Side-Chain Substitutions in a Nanobody Against Methylmalonyl-CoA Epimerase

The target was methylmalonyl-CoA epimerase from Thermaceae: MRLHHVGIAVEDLEEAKARYLLLGFSPLAEGEVAAQGVRVAMLRGEGETLLELLAPLGPDTPVGRFLERRGPGLHHLAFATGQIEEDLARLKAEGAKLIDEVPRPGFGGHRVAFLHPAFGLGVLWELVEA

The starting nanobody, numbered sequentially along its chain, was: QVQLVETGGGLVQTGGSLRLSCKASGRTFGIVDMGWFRQAPGKERDFVAKIRVHNGKTTYADSVKGRFTISRDNASNMVYLLMNNLKPEDTAVYYCAAEVDWPGPYGDYTYEIYWGQGTQVTVSS

Folding the sequences together gives this model.
């Protein structure tokens, strides 16, 4: 699998964007995912791997709760797959606990599925069908 | 697994002070809170105090507010409980606790609480 993007929980999206622009990243896409109460900015650097900045729309949202409990920082790693159901089945057979038993639409319309972070040794893993 | 080791318990007179210490070791990634509970003979284990690791926010049981202070050494996974103006009703086994969270992407959390072996605090009249 290829590393598709790094998800980063941030308190202030515009401040975070400005910081990564200093490293030569540029905006690729931005929007809200109302069902998850989050505003997302995708940034592109020189390589294929993207940065996904996640800012909560309110404190009582998934990313808002993450920030309250853990502070800003790494939220998840996303891995690109062409065979999301087969890879989920294989990882489950290897002992992974699936958060998403069935892939669902993610930001940008790609099918995604999360694994419980215990299998990622404390890092939340996302599969992205790309 | 997280391992928790308490020290600092003992016998003290009413009005006295003690400082409890707890060291967390092992797989400490994911600890979000550290704190103290206590259990008097024949009673349930009761919350005393906790500290949120990433921001230092503290929470106290009403019975200890103004007398007990929880603190944490950011460099060392050590948490402390300074107990001032001790009373006979503070007599208990004090347990260090660490809460480890497994945050999900949708706000669902799996959590675990790890416990130390306990240290006896006895407050004499």
């Amino acid at each position: 699998m290829r590393l598709h993007h790094v998800g980063i929980a941030v308190e202030d999206l515009e401040e975070a964007k400005a910081r990564y622009l200093l490293l030569g990243f540029s905006p690729l896409a931005e929007g809200e995912v109302a069902a998850q109460g989050v505003r997302v900015a995708m940034l592109r650097g020189e390589g294929e791997t993207l940065l996904e900045l996640l800012a909560p729309l309110g404190p009582d949202t998934p990313v808002g709760r993450f920030l309250e409990r853990r502070g800003p920082g790494l939220h998840h790693l996303a891995f690109a797959t062409g065979q999301i159901e087969e890879d989920l089945a294989r990882l489950k057979a290897e002992g992974a606990k699936l958060i998403d038993e069935v892939p669902r639409p993610g930001f940008g319309g790609h099918r995604v599925a999360f694994l419980h972070p215990a299998f990622g040794l404390g890092v939340l893993w996302e599969l992205v069908e790309a | 697994q997280v391992q928790l080791v308490e020290t600092g318990g003992g016998l003290v007179q009413t009005g006295g002070s003690l400082r409890l210490s707890c060291k967390a070791s092992g797989r400490t990634f994911g600890i979000v809170d550290m704190g103290w509970f206590r259990q008097a003979p024949g009673k349930e284990r009761d919350f005393v105090a906790k500290i949120r690791v990433h921001n230092g926010k503290t929470t106290y049981a009403d019975s200890v507010k103004g007398r007990f202070t929880i603190s944490r050494d950011n460099a060392s996974n050590m948490v402390y409980l300074l107990m001032n103006n001790l009373k006979p009703e503070d007599t208990a086994v004090y347990y260090c606790a660490a809460e480890v969270d497994w945050p999900g992407p949708y706000g669902d959390y799996t959590y675990e609480i790890y416990w130390g072996q306990g240290t006896q605090v006895t407050v004499s009249s």

All structures were modelled, and every effect on binding was predicted rather than measured.

The first round changed the binder's histidine 54 to tyrosine in CDR2. The histidine had lain against target residues Glu68 to Gly71 and hydrogen-bonded to the backbone of Leu67 and Glu68. Predicted affinity increased, and this variant became the baseline. Tyr54 lacked those bonds but still covered the target's Arg69, Arg70 and Gly71. Elsewhere in the binder, Gly30 gained a backbone hydrogen bond to Arg70, and Glu99 lost its salt bridge to Arg69. The larger ring may have seated the loops more favorably.

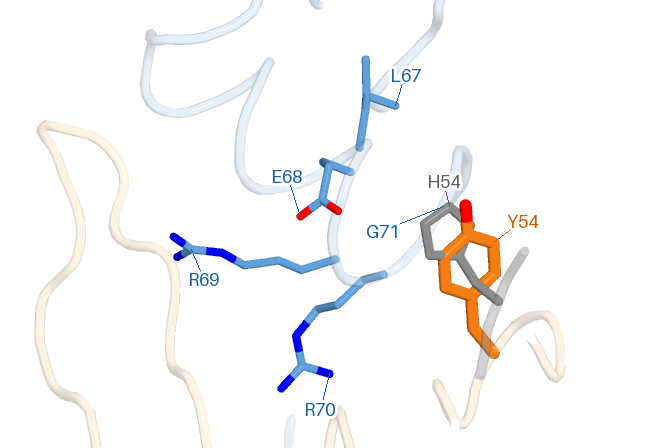
Histidine 54 (gray) to tyrosine (orange), beside target residues Leu67 to Gly71 (blue). In every panel, a dashed line is a polar contact in that particular model; some don't hold up in repeat predictions, and the text doesn't count them.

The second round changed proline 105 to alanine and tyrosine 106 to leucine in CDR3. On the target, the proline had touched Phe114 and Leu124, while the tyrosine had contacted Gln36, Ile99 and Phe114 and hydrogen-bonded to Asp100 and Arg104. The calculation strongly disfavored the pair. No reliable binding pose emerged, so lost packing and hydrogen bonding could only be suspected.

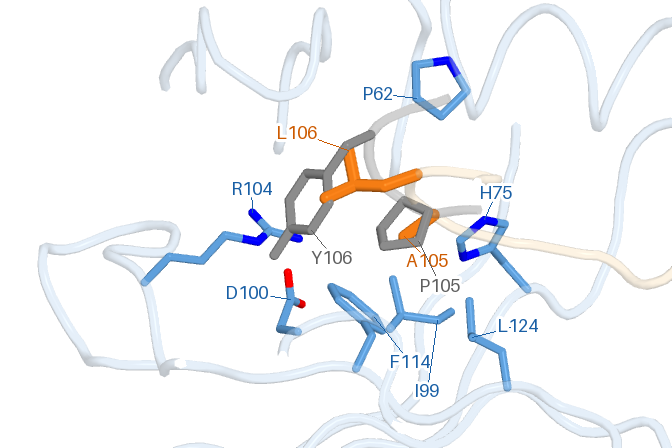
Proline 105 to alanine and tyrosine 106 to leucine, near target Asp100, Arg104, Phe114 and Leu124.

Next came valine 32 to alanine in CDR1, with tyrosine 106 to phenylalanine. The valine had rested on target Arg70, and the tyrosine had bonded to target Asp100 and Arg104. This variant came out far behind in the prediction and could not be placed with confidence. Phenylalanine lacks the hydroxyl that probably made those bonds, although the smaller residue at 32 could also have been responsible.

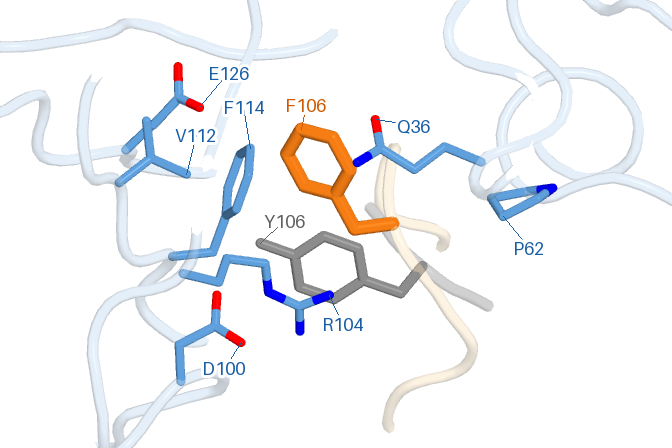
Tyrosine 106 to phenylalanine, near target Asp100, Arg104 and Phe114.

The fourth round changed tyrosine 54 to arginine and aspartate 108 to alanine. The ring had covered target Arg69 to Gly71, and the aspartate had formed salt bridges with target Arg65 and Arg69. Predicted affinity decreased sharply, with no dependable pose. Both substitutions made the binder more positive, which plausibly suited this arginine-rich surface poorly.

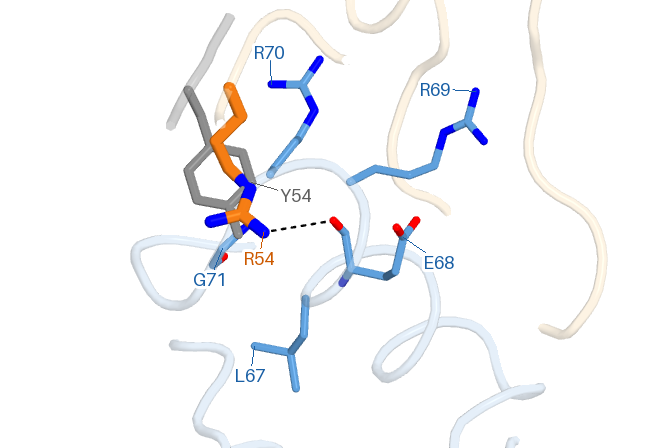
Tyrosine 54 to arginine, beside target Leu67 to Gly71.

Tyrosine 106 to alanine was then combined with threonine 110 to tyrosine. Both original residues had made hydrogen bonds to the target, the tyrosine to Asp100 and Arg104 and the threonine to His116. The result was expected to be a much weaker binder. Its placement was uncertain, but emptying one site, crowding the other, or both could have explained the loss.

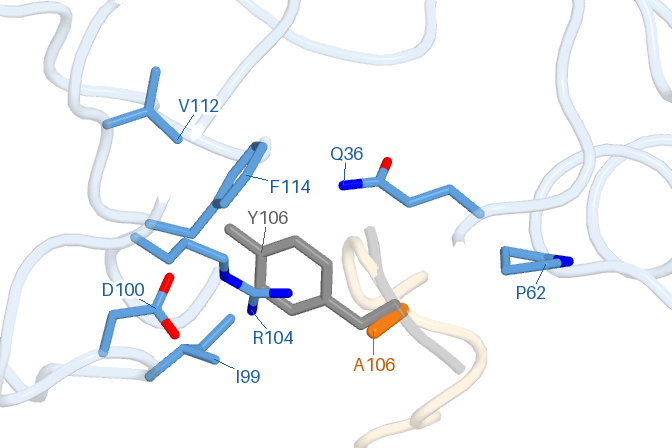
Tyrosine 106 to alanine, near target Ile99, Asp100, Arg104 and Phe114.

The sixth round changed phenylalanine 29 to histidine and valine 32 to glutamine in CDR1. The former had touched target Leu121 and Gly122, the latter Arg70. Together they were expected to reduce affinity greatly. The model gave no trustworthy contacts, though more polar side chains may have packed less well.

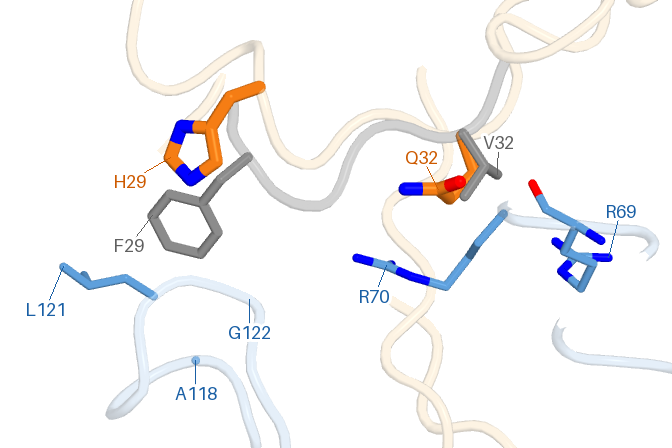
Phenylalanine 29 to histidine and valine 32 to glutamine, near target Arg70, Leu121 and Gly122.

Glycine 30 to asparagine followed, together with tyrosine 106 to isoleucine. The glycine backbone had bonded to target Arg70, and the tyrosine had occupied the site around Asp100. The variant came out behind in the prediction. Asn30 kept its bond and added another to the backbone of target Gly122, but Ile106 touched only Arg104 and made no hydrogen bonds. The losses at 106 probably outweighed the gain at 30.

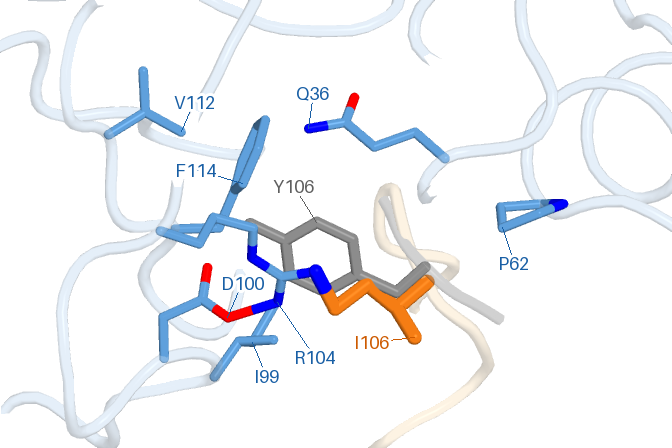
Tyrosine 106 to isoleucine, near target Ile99, Asp100, Arg104 and Phe114.

The eighth round paired tyrosine 54 to arginine with proline 103 to threonine. The tyrosine had lain over target Arg69 to Gly71, and the proline against Phe66 and Arg70. Predicted affinity fell steeply, and no convincing pose was found. Repulsion from the target's arginines would fit both Arg54 variants, although that substitution was never tested alone.

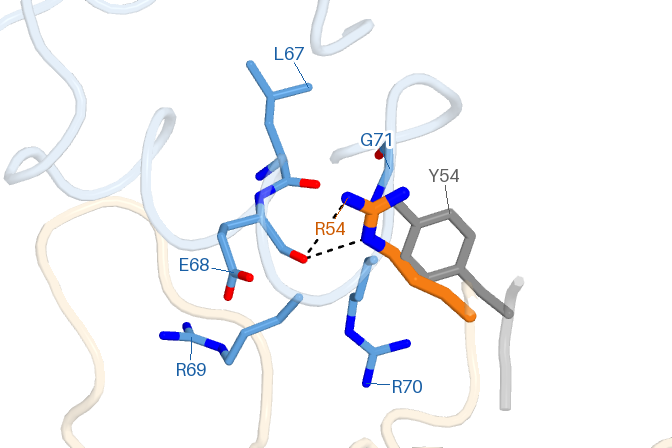
Tyrosine 54 to arginine, with target Glu68, Arg69 and Arg70.

The ninth round changed tryptophan 102 to tyrosine and tyrosine 109 to aspartate. On the target, the tryptophan had covered His116, Pro117, Ala118 and Gly122, and the tyrosine had touched Ile99 and His116. The calculation favored the pair, and both joined Tyr54 in the baseline. Tyr102 retained the contacts with His116 to Ala118, Asp109 had no persistent partner, and the binder's Pro105 now reached target Ile99. Reduced bulk or added negative charge may have helped, but the two substitutions could not be separated.

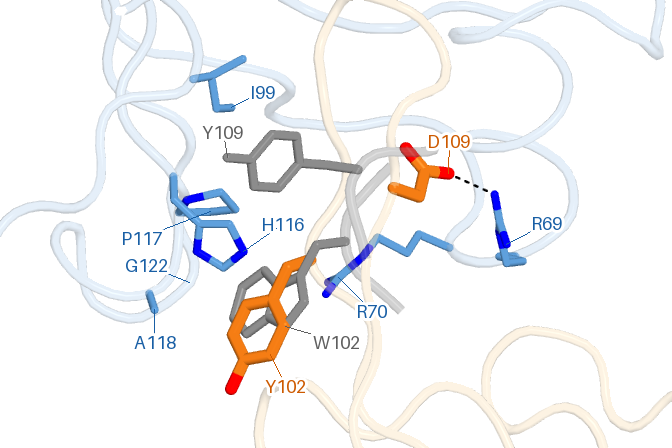
Tryptophan 102 to tyrosine and tyrosine 109 to aspartate, near target Ile99 and His116 to Ala118.

Phenylalanine 29 to leucine was tested next, at a position that no longer held any steady contact with the target. Predicted affinity was essentially unchanged, and the baseline stood. The leucine also found no partner, which probably explained the indifference.

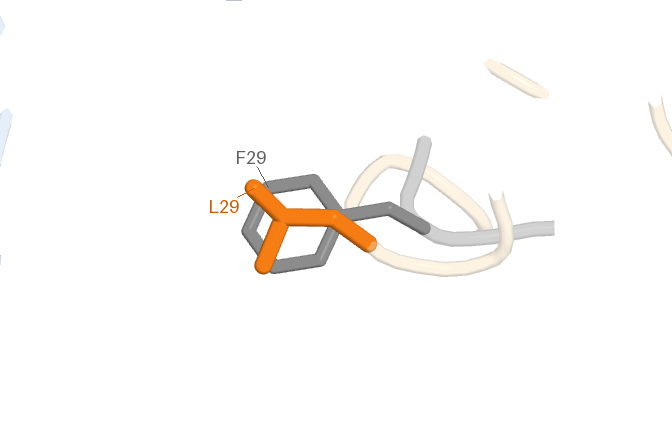
Phenylalanine 29 to leucine, with no target residue close enough to draw.

The eleventh round changed methionine 34 to leucine, at another CDR1 position without a lasting target contact. The variant came out about level in the prediction and was not retained. Leu34 likewise appeared to lie outside the interface.

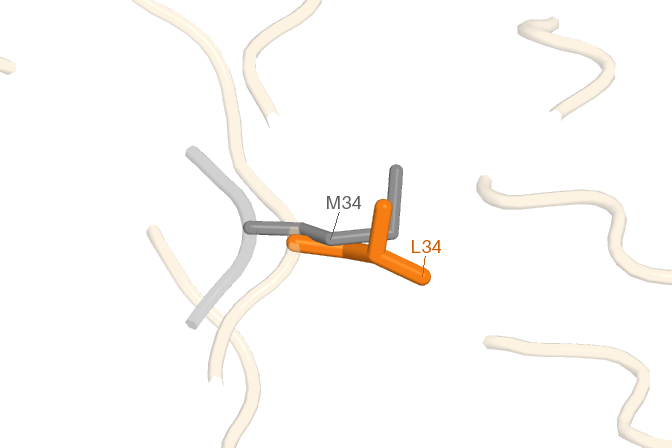
Methionine 34 to leucine, with no target residue in drawing range.

The twelfth round changed proline 103 to leucine and proline 105 to valine. The first had met target Phe66 and Arg70, the second Ile99, Phe114 and Leu124. A far weaker binder was expected. Leu103 moved to target Ile99 and His116, Val105 exchanged Ile99 for His75, and the binder lost its hydrogen bonds to Arg104 and His116. Removing both rigid residues may have rearranged the loop.

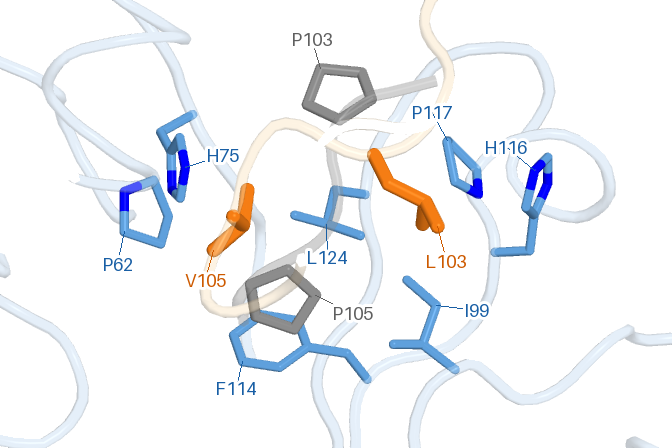
Proline 103 to leucine and proline 105 to valine, near target His75, Ile99, Phe114 and His116.

Tyrosine 106 to leucine was then paired with glycine 107 to tyrosine. Tyr106 had still bonded to target Asp100 and Arg104, whereas the glycine had only grazed Pro62 and Arg65. The pair was heavily disfavored by the calculation. Leu106 touched target Gln36 and Arg104 without hydrogen bonding, and Tyr107 leaned on Ile99. A neighboring tyrosine apparently could not replace the one removed.

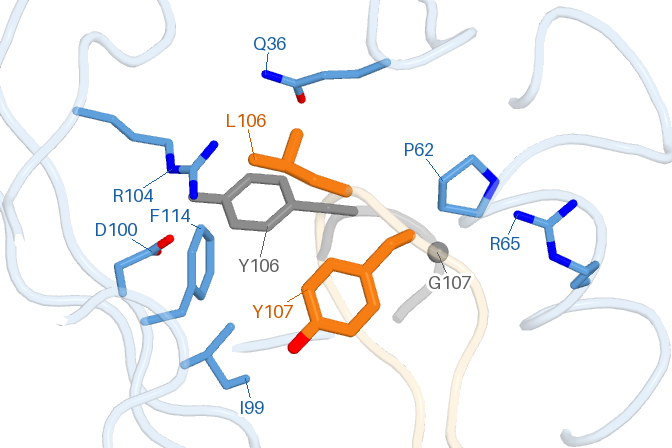
Tyrosine 106 to leucine and glycine 107 to tyrosine, near target Gln36, Ile99, Asp100 and Arg104.

The fourteenth round changed tyrosine 102 to arginine and glycine 104 to isoleucine. The ring had covered target His116 to Ala118, and the glycine had brushed Ile99. Predicted affinity decreased greatly. Ile104 packed against Ile99, but Arg102 scarcely reached the ring's former partners, and the binder's Thr110 lost its bond to His116. That patch seemed to prefer an aromatic face, though bulk at 104 may also have distorted the loop.

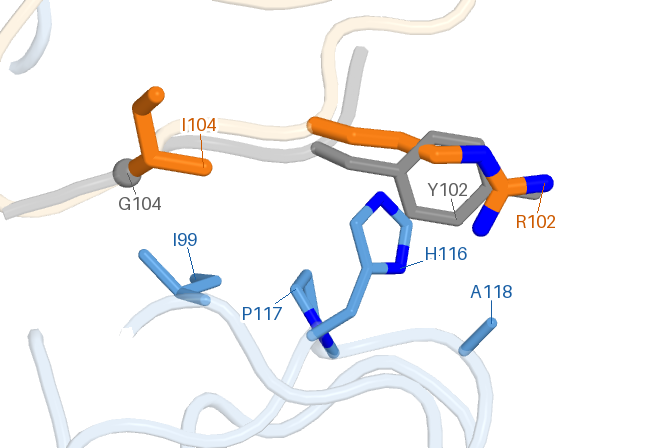
Tyrosine 102 to arginine and glycine 104 to isoleucine, near target Ile99 and His116 to Ala118.

The fifteenth round combined phenylalanine 29 to leucine with proline 103 to phenylalanine. Phe29 had lacked a stable partner, while the proline had rested on target Phe66 and Arg70. The pair was expected to enhance affinity, and both were kept. Leu29 remained unengaged, Phe103 added target Arg69 to the proline's contacts, and the binder's Asp33 gained a salt bridge to that arginine. Because Leu29 alone had been neutral, Phe103 probably supplied the gain. Its flat ring may have fitted against Phe66 and the arginines better than threonine or leucine, though those had been tested only alongside other substitutions.

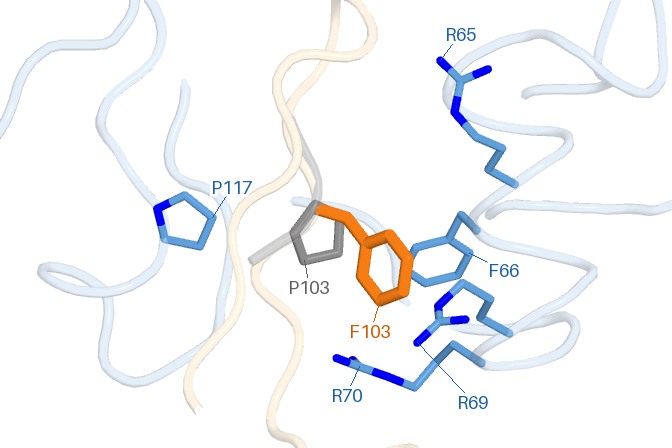
Proline 103 to phenylalanine, near target Phe66, Arg69 and Arg70.

This design, carrying Leu29, Tyr54, Tyr102, Phe103 and Asp109, was the best overall and came out far ahead of the start in the prediction, with a moderately confident interface: QVQLVETGGGLVQTGGSLRLSCKASGRTLGIVDMGWFRQAPGKERDFVAKIRVYNGKTTYADSVKGRFTISRDNASNMVYLLMNNLKPEDTAVYYCAAEVDYFGPYGDDTYEIYWGQGTQVTVSS

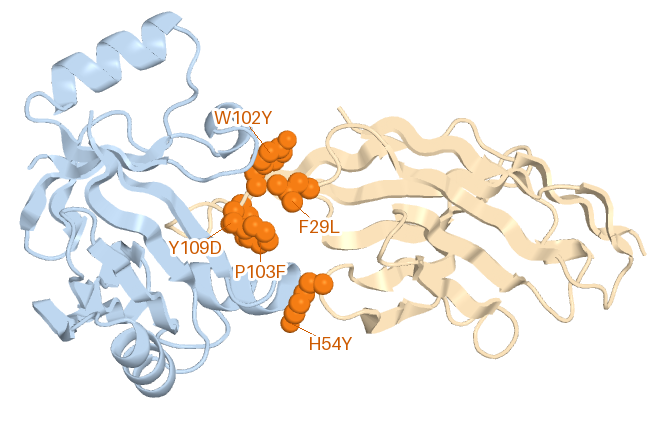
The final complex, with the target pale blue, the binder pale orange and the altered side chains as orange spheres.

Overall, the predictions favored aromatic packing supported by acidic residues. Binder positions 54 and 103 suited tyrosine and phenylalanine around target Arg69 and Arg70, and position 102 suited a ring over target His116 to Ala118. Pro105 packed against target Phe114 and Leu124, while Tyr106 bonded to Asp100 and Arg104. In the final model, the binder's Asp33, Glu99 and Asp101 paired with target Arg69, Asp109 with Arg65, and Thr110 with His116. Binder positions 29 and 34 tolerated leucine. The calculation disfavored every variant that replaced Tyr106, placed arginine at 54 or 102, or altered Val32 or Pro105, although each of these cautions rested on paired substitutions.